# Minibinder replacements against a nucleotidyltransferase

The target is a nucleotidyltransferase, or possibly one domain of it. The site comprises a helical face, an adjoining loop and a strand.

Target sequence: MISFLKQFKKNLQKKYKIQKAILFGSRARGDWLLTSDIDIILVSDDFASIPFRRRMADVLQYWNEDIDIEILCYTPAEFKRKKKEIGVVRQAVKEGVVI

Starting minibinder, 79 residues: MDEFERLYQEARRRLAGPASMEEAARVDRIMDRAEAILRREPTPERKEKYDRLIRLFARFLQRAYRIRRQEEAARRANQ

Predicted structure:
């Protein structure tokens, strides 16, 4: 699981300066034997010029695995704000794995 | 049914069907309209429904990209 996530990040770096990538999981965190959803947060200043919903669509083009992935794309400013709010980002910072 | 609910149900219906890049573009436009309503008149119910659409759209889009790649590969194999 981690190796293909690192490769995914590496491929994205060809187009985006990825400043932070966090793997998080809803309830199967640490259970890599399941082919359930992969949840990641990506942080990059390069997302600032792209509408929020379009960022996911752009990034998903680089995902070639048959495993479904859920991606949340934020600028550093958005990420900093979301970390303070109750929600998925705050939980991911608390329990996630930096890629 | 109010306009947000109508857009939500339409997006849900399309996302339950066969995935394609054309349908993904249609749903994306529906979601733009739903988001505008949510920003103007937010409610917890509308936010929950919109967040659900985001998750469904992501899965649909991934299927659409896989289909497009398969179609492109098939075309190259036939040349």
């Amino acid at each position: 699981m981690i190796s293909f996530l690192k490769q995914f990040k590496k491929n994205l770096q060809k187009k985006y300066k990825i400043q932070k990538a966090i793997l998080f999981g809803s309830r199967a965190r640490g259970d890599w034997l399941l082919t359930s959803d992969i949840d990641i947060i990506l942080v990059s200043d390069d997302f600032a010029s792209i509408p929020f919903r379009r960022r996911m669509a752009d990034v998903l083009q680089y995902w070639n695995e048959d495993i479904d992935i859920e991606i949340l794309c934020y600028t550093p400013a958005e990420f900093k704000r979301k970390k303070k709010e109750i929600g998925v980002v705050r939980q991911a910072v608390k329990e996630g794995v930096v890629i | 049914m109010d306009e947000f609910e109508r857009l939500y149900q339409e997006a849900r219906r399309r996302l339950a069907g066969p995935a394609s890049m054309e349908e993904a573009a249609r749903v994306d436009r529906i979601m733009d309209r739903a988001e505008a309503i949510l920003r103007r008149e937010p409610t917890p119910e509308r936010k929950e429904k919109y967040d659900r659409l985001i998750r469904l759209f992501a899965r649909f889009l991934q299927r659409a990209y896989r289909i497009r790649r398969q179609e492109e590969a098939a075309r190259r194999a036939n040349q």

The target's helical face runs from Phe52 to Gln61, the loop from Trp63 to Asp68 and the strand from Ile69 to Ile71, with Asp37 nearby. The binder meets the site with its second and third helices. All structures and binding effects here are computed, not measured. Each mutant is built on and compared with the running best, initially the starting design.

## Gln62→Arg

Gln62→Arg is classified as affinity-reducing in the prediction. Binder Gln62, in the third helix, rests on target Leu60 and hydrogen-bonds to the Ile69 backbone. The mutant has no reliable pose, so its contacts are unknown, but arginine may be too long for this spot. Gln62 stays.

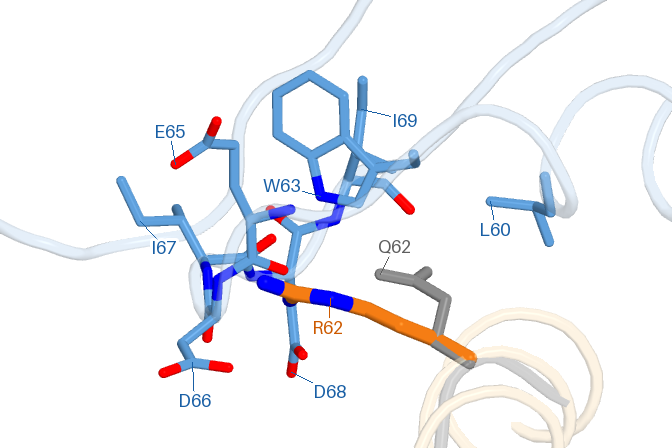
Gln62→Arg laid onto the earlier pose near target Leu60 and Ile69, with the old side chain gray, the new one orange and target residues blue. These views use one predicted model apiece and draw its polar contacts as dashes; only those that persist from model to model count as bonds in the text.

## Ala58→Gln

For Ala58→Gln, predicted binding improves on the running best. Alanine, in the third helix, reaches only target Met56. Glutamine also covers Leu60 and hydrogen-bonds to the Ile71 backbone, and this added reach probably outweighs a lost salt bridge between binder Arg59 and target Asp68. Gln58 is carried forward.

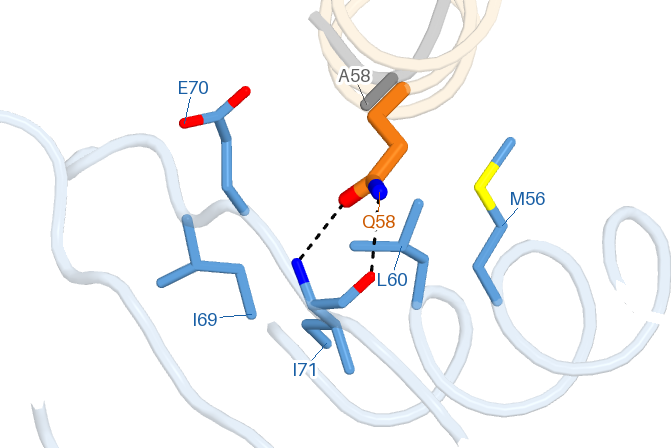
Ala58→Gln beside target Met56, Leu60 and Ile71.

## Tyr50→Arg

Tyr50→Arg is expected to leave binding as is. The third-helix tyrosine hydrogen-bonds to target Arg53, while arginine finds no lasting partner, and binder Glu35 also loses its salt bridge to Arg53. Both contacts appear dispensable. Tyr50 stays.

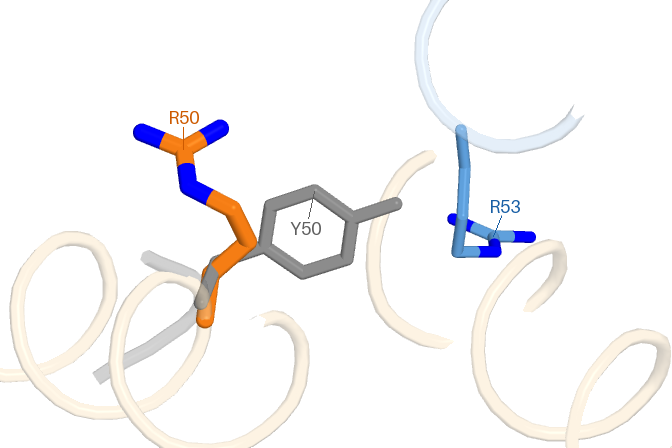
Tyr50→Arg near target Arg53.

## Gln58→His

Should Gln58→His be made, recognition of the target is predicted to deteriorate. Histidine still lies against target Met56 and Leu60 and adds Glu70, but the Ile71 backbone bond goes, as does binder Phe57's contact with Met56. A rigid ring may fit less well than a flexible chain. Gln58 stays.

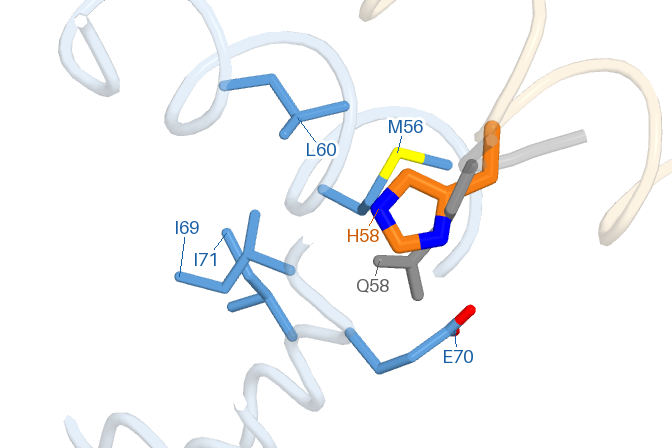
Gln58→His among target Met56, Leu60, Glu70 and Ile71.

## Asp28→Asn/Ala64→Val

Asp28→Asn/Ala64→Val is classed as enhancing predicted affinity. In the second helix, Asn28 trades aspartate's salt bridges with target Arg53 and Arg54 for a hydrogen bond to Arg53, keeping the existing backbone bond. Position 64, in the third helix, has no stable target contact either way. Binder Ile54 now meets Arg53, while Phe57 leaves target Met56. Neither replacement can be credited alone, and both are carried forward.

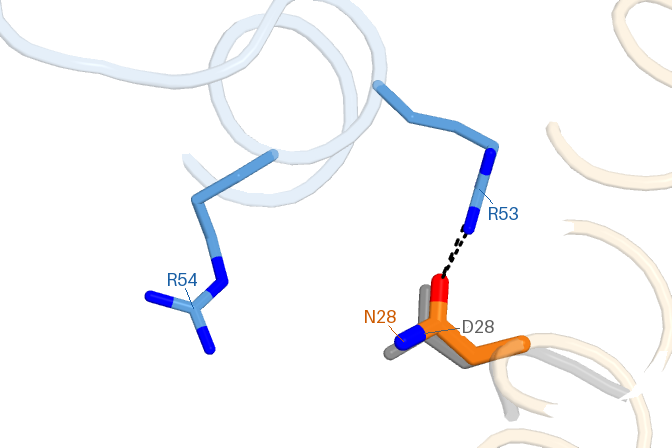
Asp28→Asn beside target Arg53 and Arg54.

## Arg59→Lys/Leu61→Met

With Arg59→Lys/Leu61→Met, predicted binding is essentially unchanged. Both sit in the third helix. Lysine keeps the salt bridge to target Asp37 and swaps Glu70 for Asp68, suggesting that either positive side chain suits this acidic patch. Methionine only grazes target Ala57 and Leu60, where leucine sits snugly. Neither is kept.

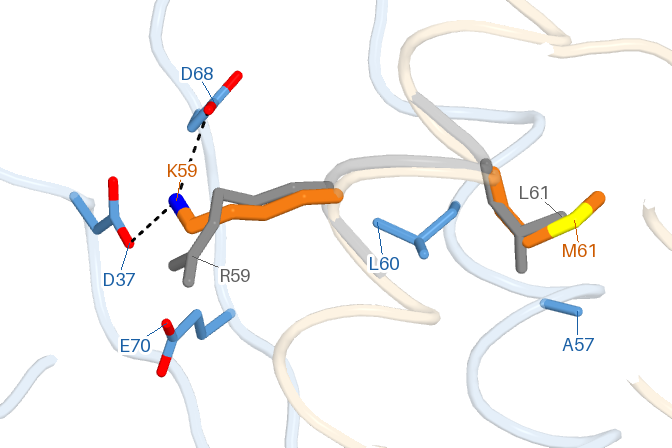
Arg59→Lys/Leu61→Met with target Asp37, Ala57, Leu60, Asp68 and Glu70.

## Asp32→Glu/Gln58→Met

Asp32→Glu/Gln58→Met is expected to weaken binding. Glu32, in the second helix, preserves the salt bridge to target Arg53, though binder Asn28 loses its backbone bond to that residue. Met58 keeps glutamine's packing against target Met56, Leu60, Glu70 and Ile71 but cannot make its hydrogen bond. The pair does not reveal which change is costly, and neither is kept.

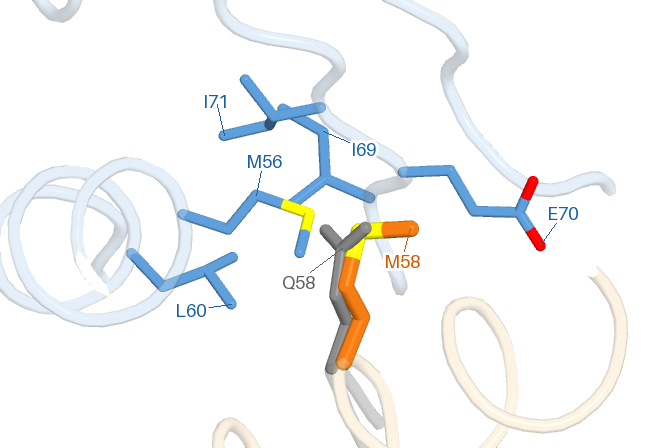
Gln58→Met against target Met56, Leu60, Glu70 and Ile71.

## Ile54→Leu

Should Ile54→Leu be made, predicted recognition continues about unaltered. This third-helix position keeps its packing on target Arg53 and gives up Met56, a contact that seems to add little. Ile54 stays.

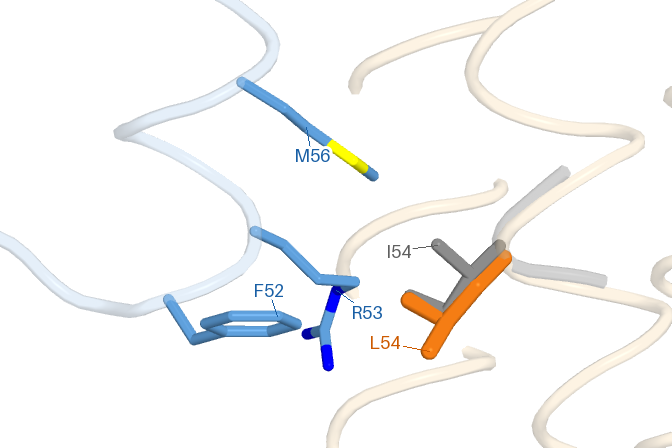
Ile54→Leu near target Phe52, Arg53 and Met56.

## Glu72→Gln

Glu72→Gln is classified as affinity-neutral in the prediction. Neither side chain, late in the third helix, holds a contact with the target, which probably explains why the charge matters little. Glu72 stays.

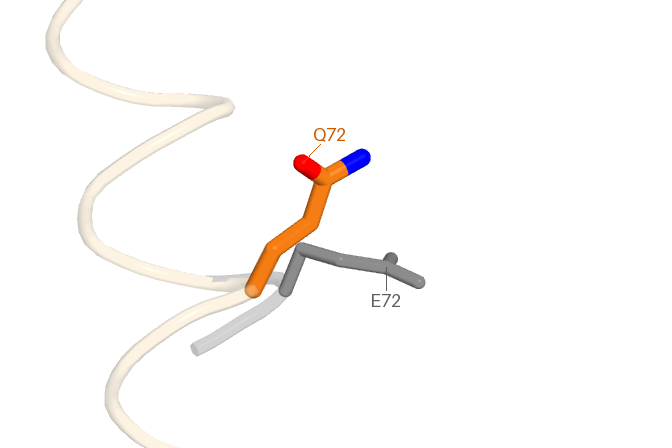
Glu72→Gln, with no target residue close enough to draw.

## Asp32→Ala/Arg69→Gln

For Asp32→Ala/Arg69→Gln, predicted binding falls far below the running best. Alanine gives up the salt bridge to target Arg53 and hardly reaches it. Gln69, in the third helix, still hydrogen-bonds to target Asn64 but no longer lies against it. Binder Arg59 also loses its bridge to target Glu70. The missing acid is a plausible cause, but its effect is not isolated. Both replacements are dropped.

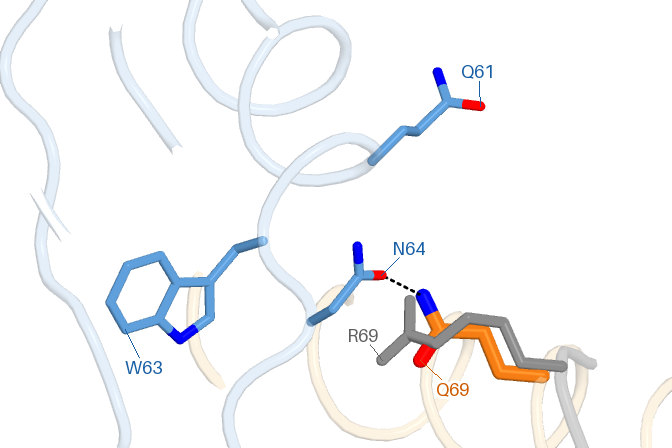
Arg69→Gln near target Gln61, Trp63 and Asn64.

## Phe57→Glu

Phe57→Glu is expected to improve binding. The third-helix phenylalanine only brushes target Arg53, whereas glutamate forms a salt bridge with it. That pairing apparently outweighs the loss of binder Glu35's bridge to Arg53 and of packing by binder Ile54 on target Met56 and binder Gln58 on target Glu70. Glu57 is carried forward.

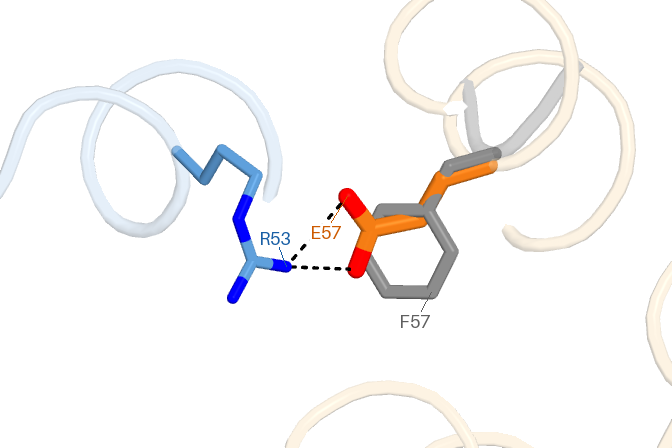
Phe57→Glu beside target Arg53.

## Gln58→Met

Should Gln58→Met be made alone, predicted recognition stays about the same. Methionine lacks the bond to the target's Ile71 backbone but packs against Glu70 and Ile71 as well as Met56 and Leu60, which may compensate. This points toward Asp32→Glu as the cost in the earlier pair, although the background now includes Glu57. Gln58 stays.

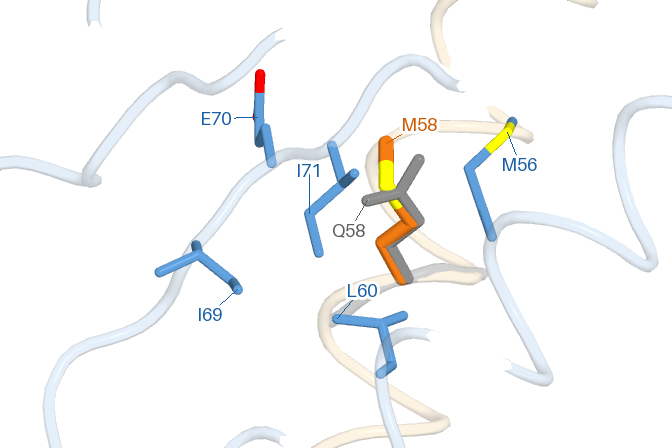
Gln58→Met with target Met56, Leu60, Glu70 and Ile71.

## Tyr65→His

Tyr65→His is classed as strongly reducing predicted affinity. The third-helix tyrosine lies across target Leu60 and Gln61 and hydrogen-bonds to the Ala57 backbone. Histidine, probably too short, keeps only Gln61. Binder Arg66 and Arg69 also lose backbone bonds to target Ile67 and Trp63, respectively. Tyr65 stays.

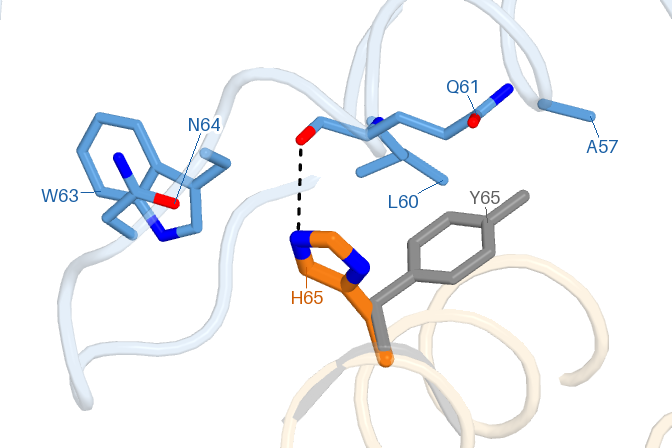
Tyr65→His near target Ala57, Leu60 and Gln61.

## Tyr65→Met

With Tyr65→Met, predicted binding is much weaker than for the running best. Methionine retains contact with target Leu60 and Gln61 but has no hydroxyl for the Ala57 backbone. Binder Gln62 loses packing on target Ile69, and Arg66 its bond to the Ile67 backbone. Packing alone appears insufficient here, so Tyr65 stays.

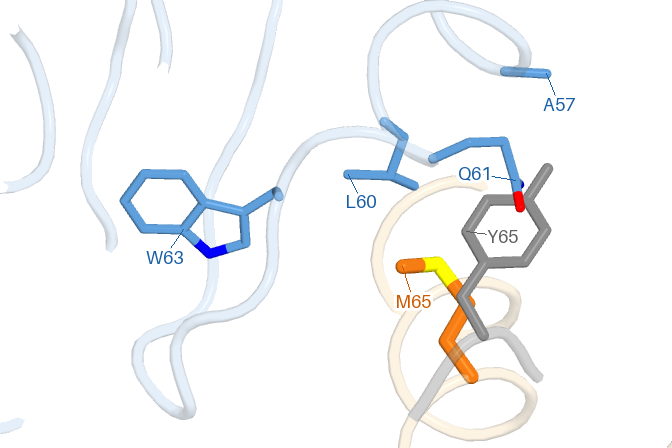
Tyr65→Met beside target Ala57, Leu60 and Gln61.

## Gln58→Gly

Gln58→Gly is expected to weaken binding greatly. Glycine scarcely meets target Met56 and Leu60, loses the Ile71 bond and may loosen the helix. Binder Arg55 leaves target Glu70, and binder Arg66 and Arg69 lose hydrogen bonds to the loop. Gln58 stays.

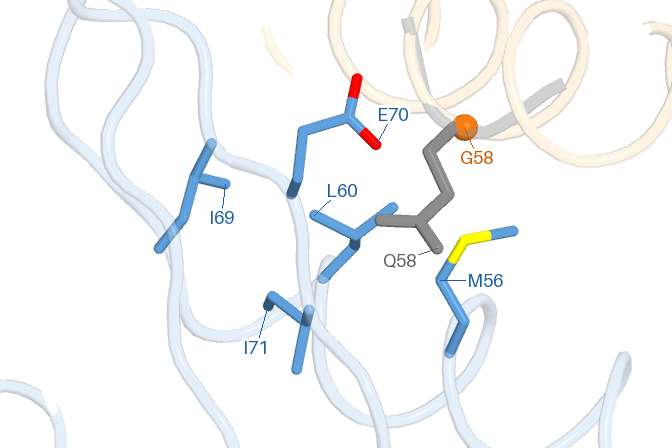
Gln58→Gly near target Met56, Leu60 and Ile71.

## Gln58→Leu

Should Gln58→Leu be made, predicted recognition deteriorates sharply. Leucine keeps target Met56 but loses Leu60 and the Ile71 bond. Binder Arg66 and Arg69 again lose hydrogen bonds to the loop, and a new bridge from Arg66 to target Asp66 does not make up for it. Since methionine is tolerated, leucine's shorter, branched shape is a likelier problem than its hydrophobicity. Gln58 stays.

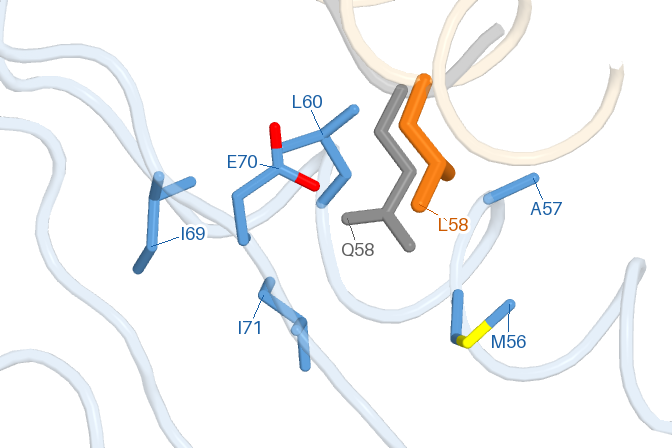
Gln58→Leu among target Met56, Leu60 and Ile71.

## The resulting design

The best design overall carries Asp28→Asn/Phe57→Glu/Ala58→Gln/Ala64→Val. Its predicted binding is far better than the starting design's, and its interface is modelled with confidence.

Final sequence: MDEFERLYQEARRRLAGPASMEEAARVNRIMDRAEAILRREPTPERKEKYDRLIRLEQRFLQRVYRIRRQEEAARRANQ

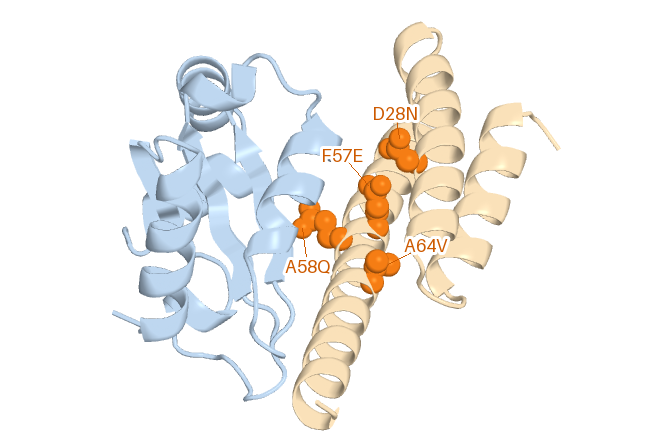
The final complex, with the target pale blue, the binder pale orange and side chains that differ from the start as orange spheres.

## What this target wants from a binder

Around target Arg53, the predictions favor acids at binder positions 32 and 57, with Asn28 as a neutral hydrogen-bonding partner. They favor leaving Asp32 as it is, although it is only ever replaced alongside another residue.

At the center, they favor a long, unbranched, flexible side chain at binder position 58, glutamine or methionine, spanning target Met56 and Leu60 toward the strand. Binder Gln62 and Tyr65 each combine packing on Leu60 with a hydrogen bond to the target backbone. Along the loop and acidic patch, the modelled interface uses positive side chains at binder positions 59, 66 and 69, though none is tested alone.

Binder positions 50, 54 and 72 tolerate the replacements tried, as do 59 and 61 together. The predictions disfavor alanine, glycine, leucine or histidine at 58, arginine at 62, and histidine or methionine at 65.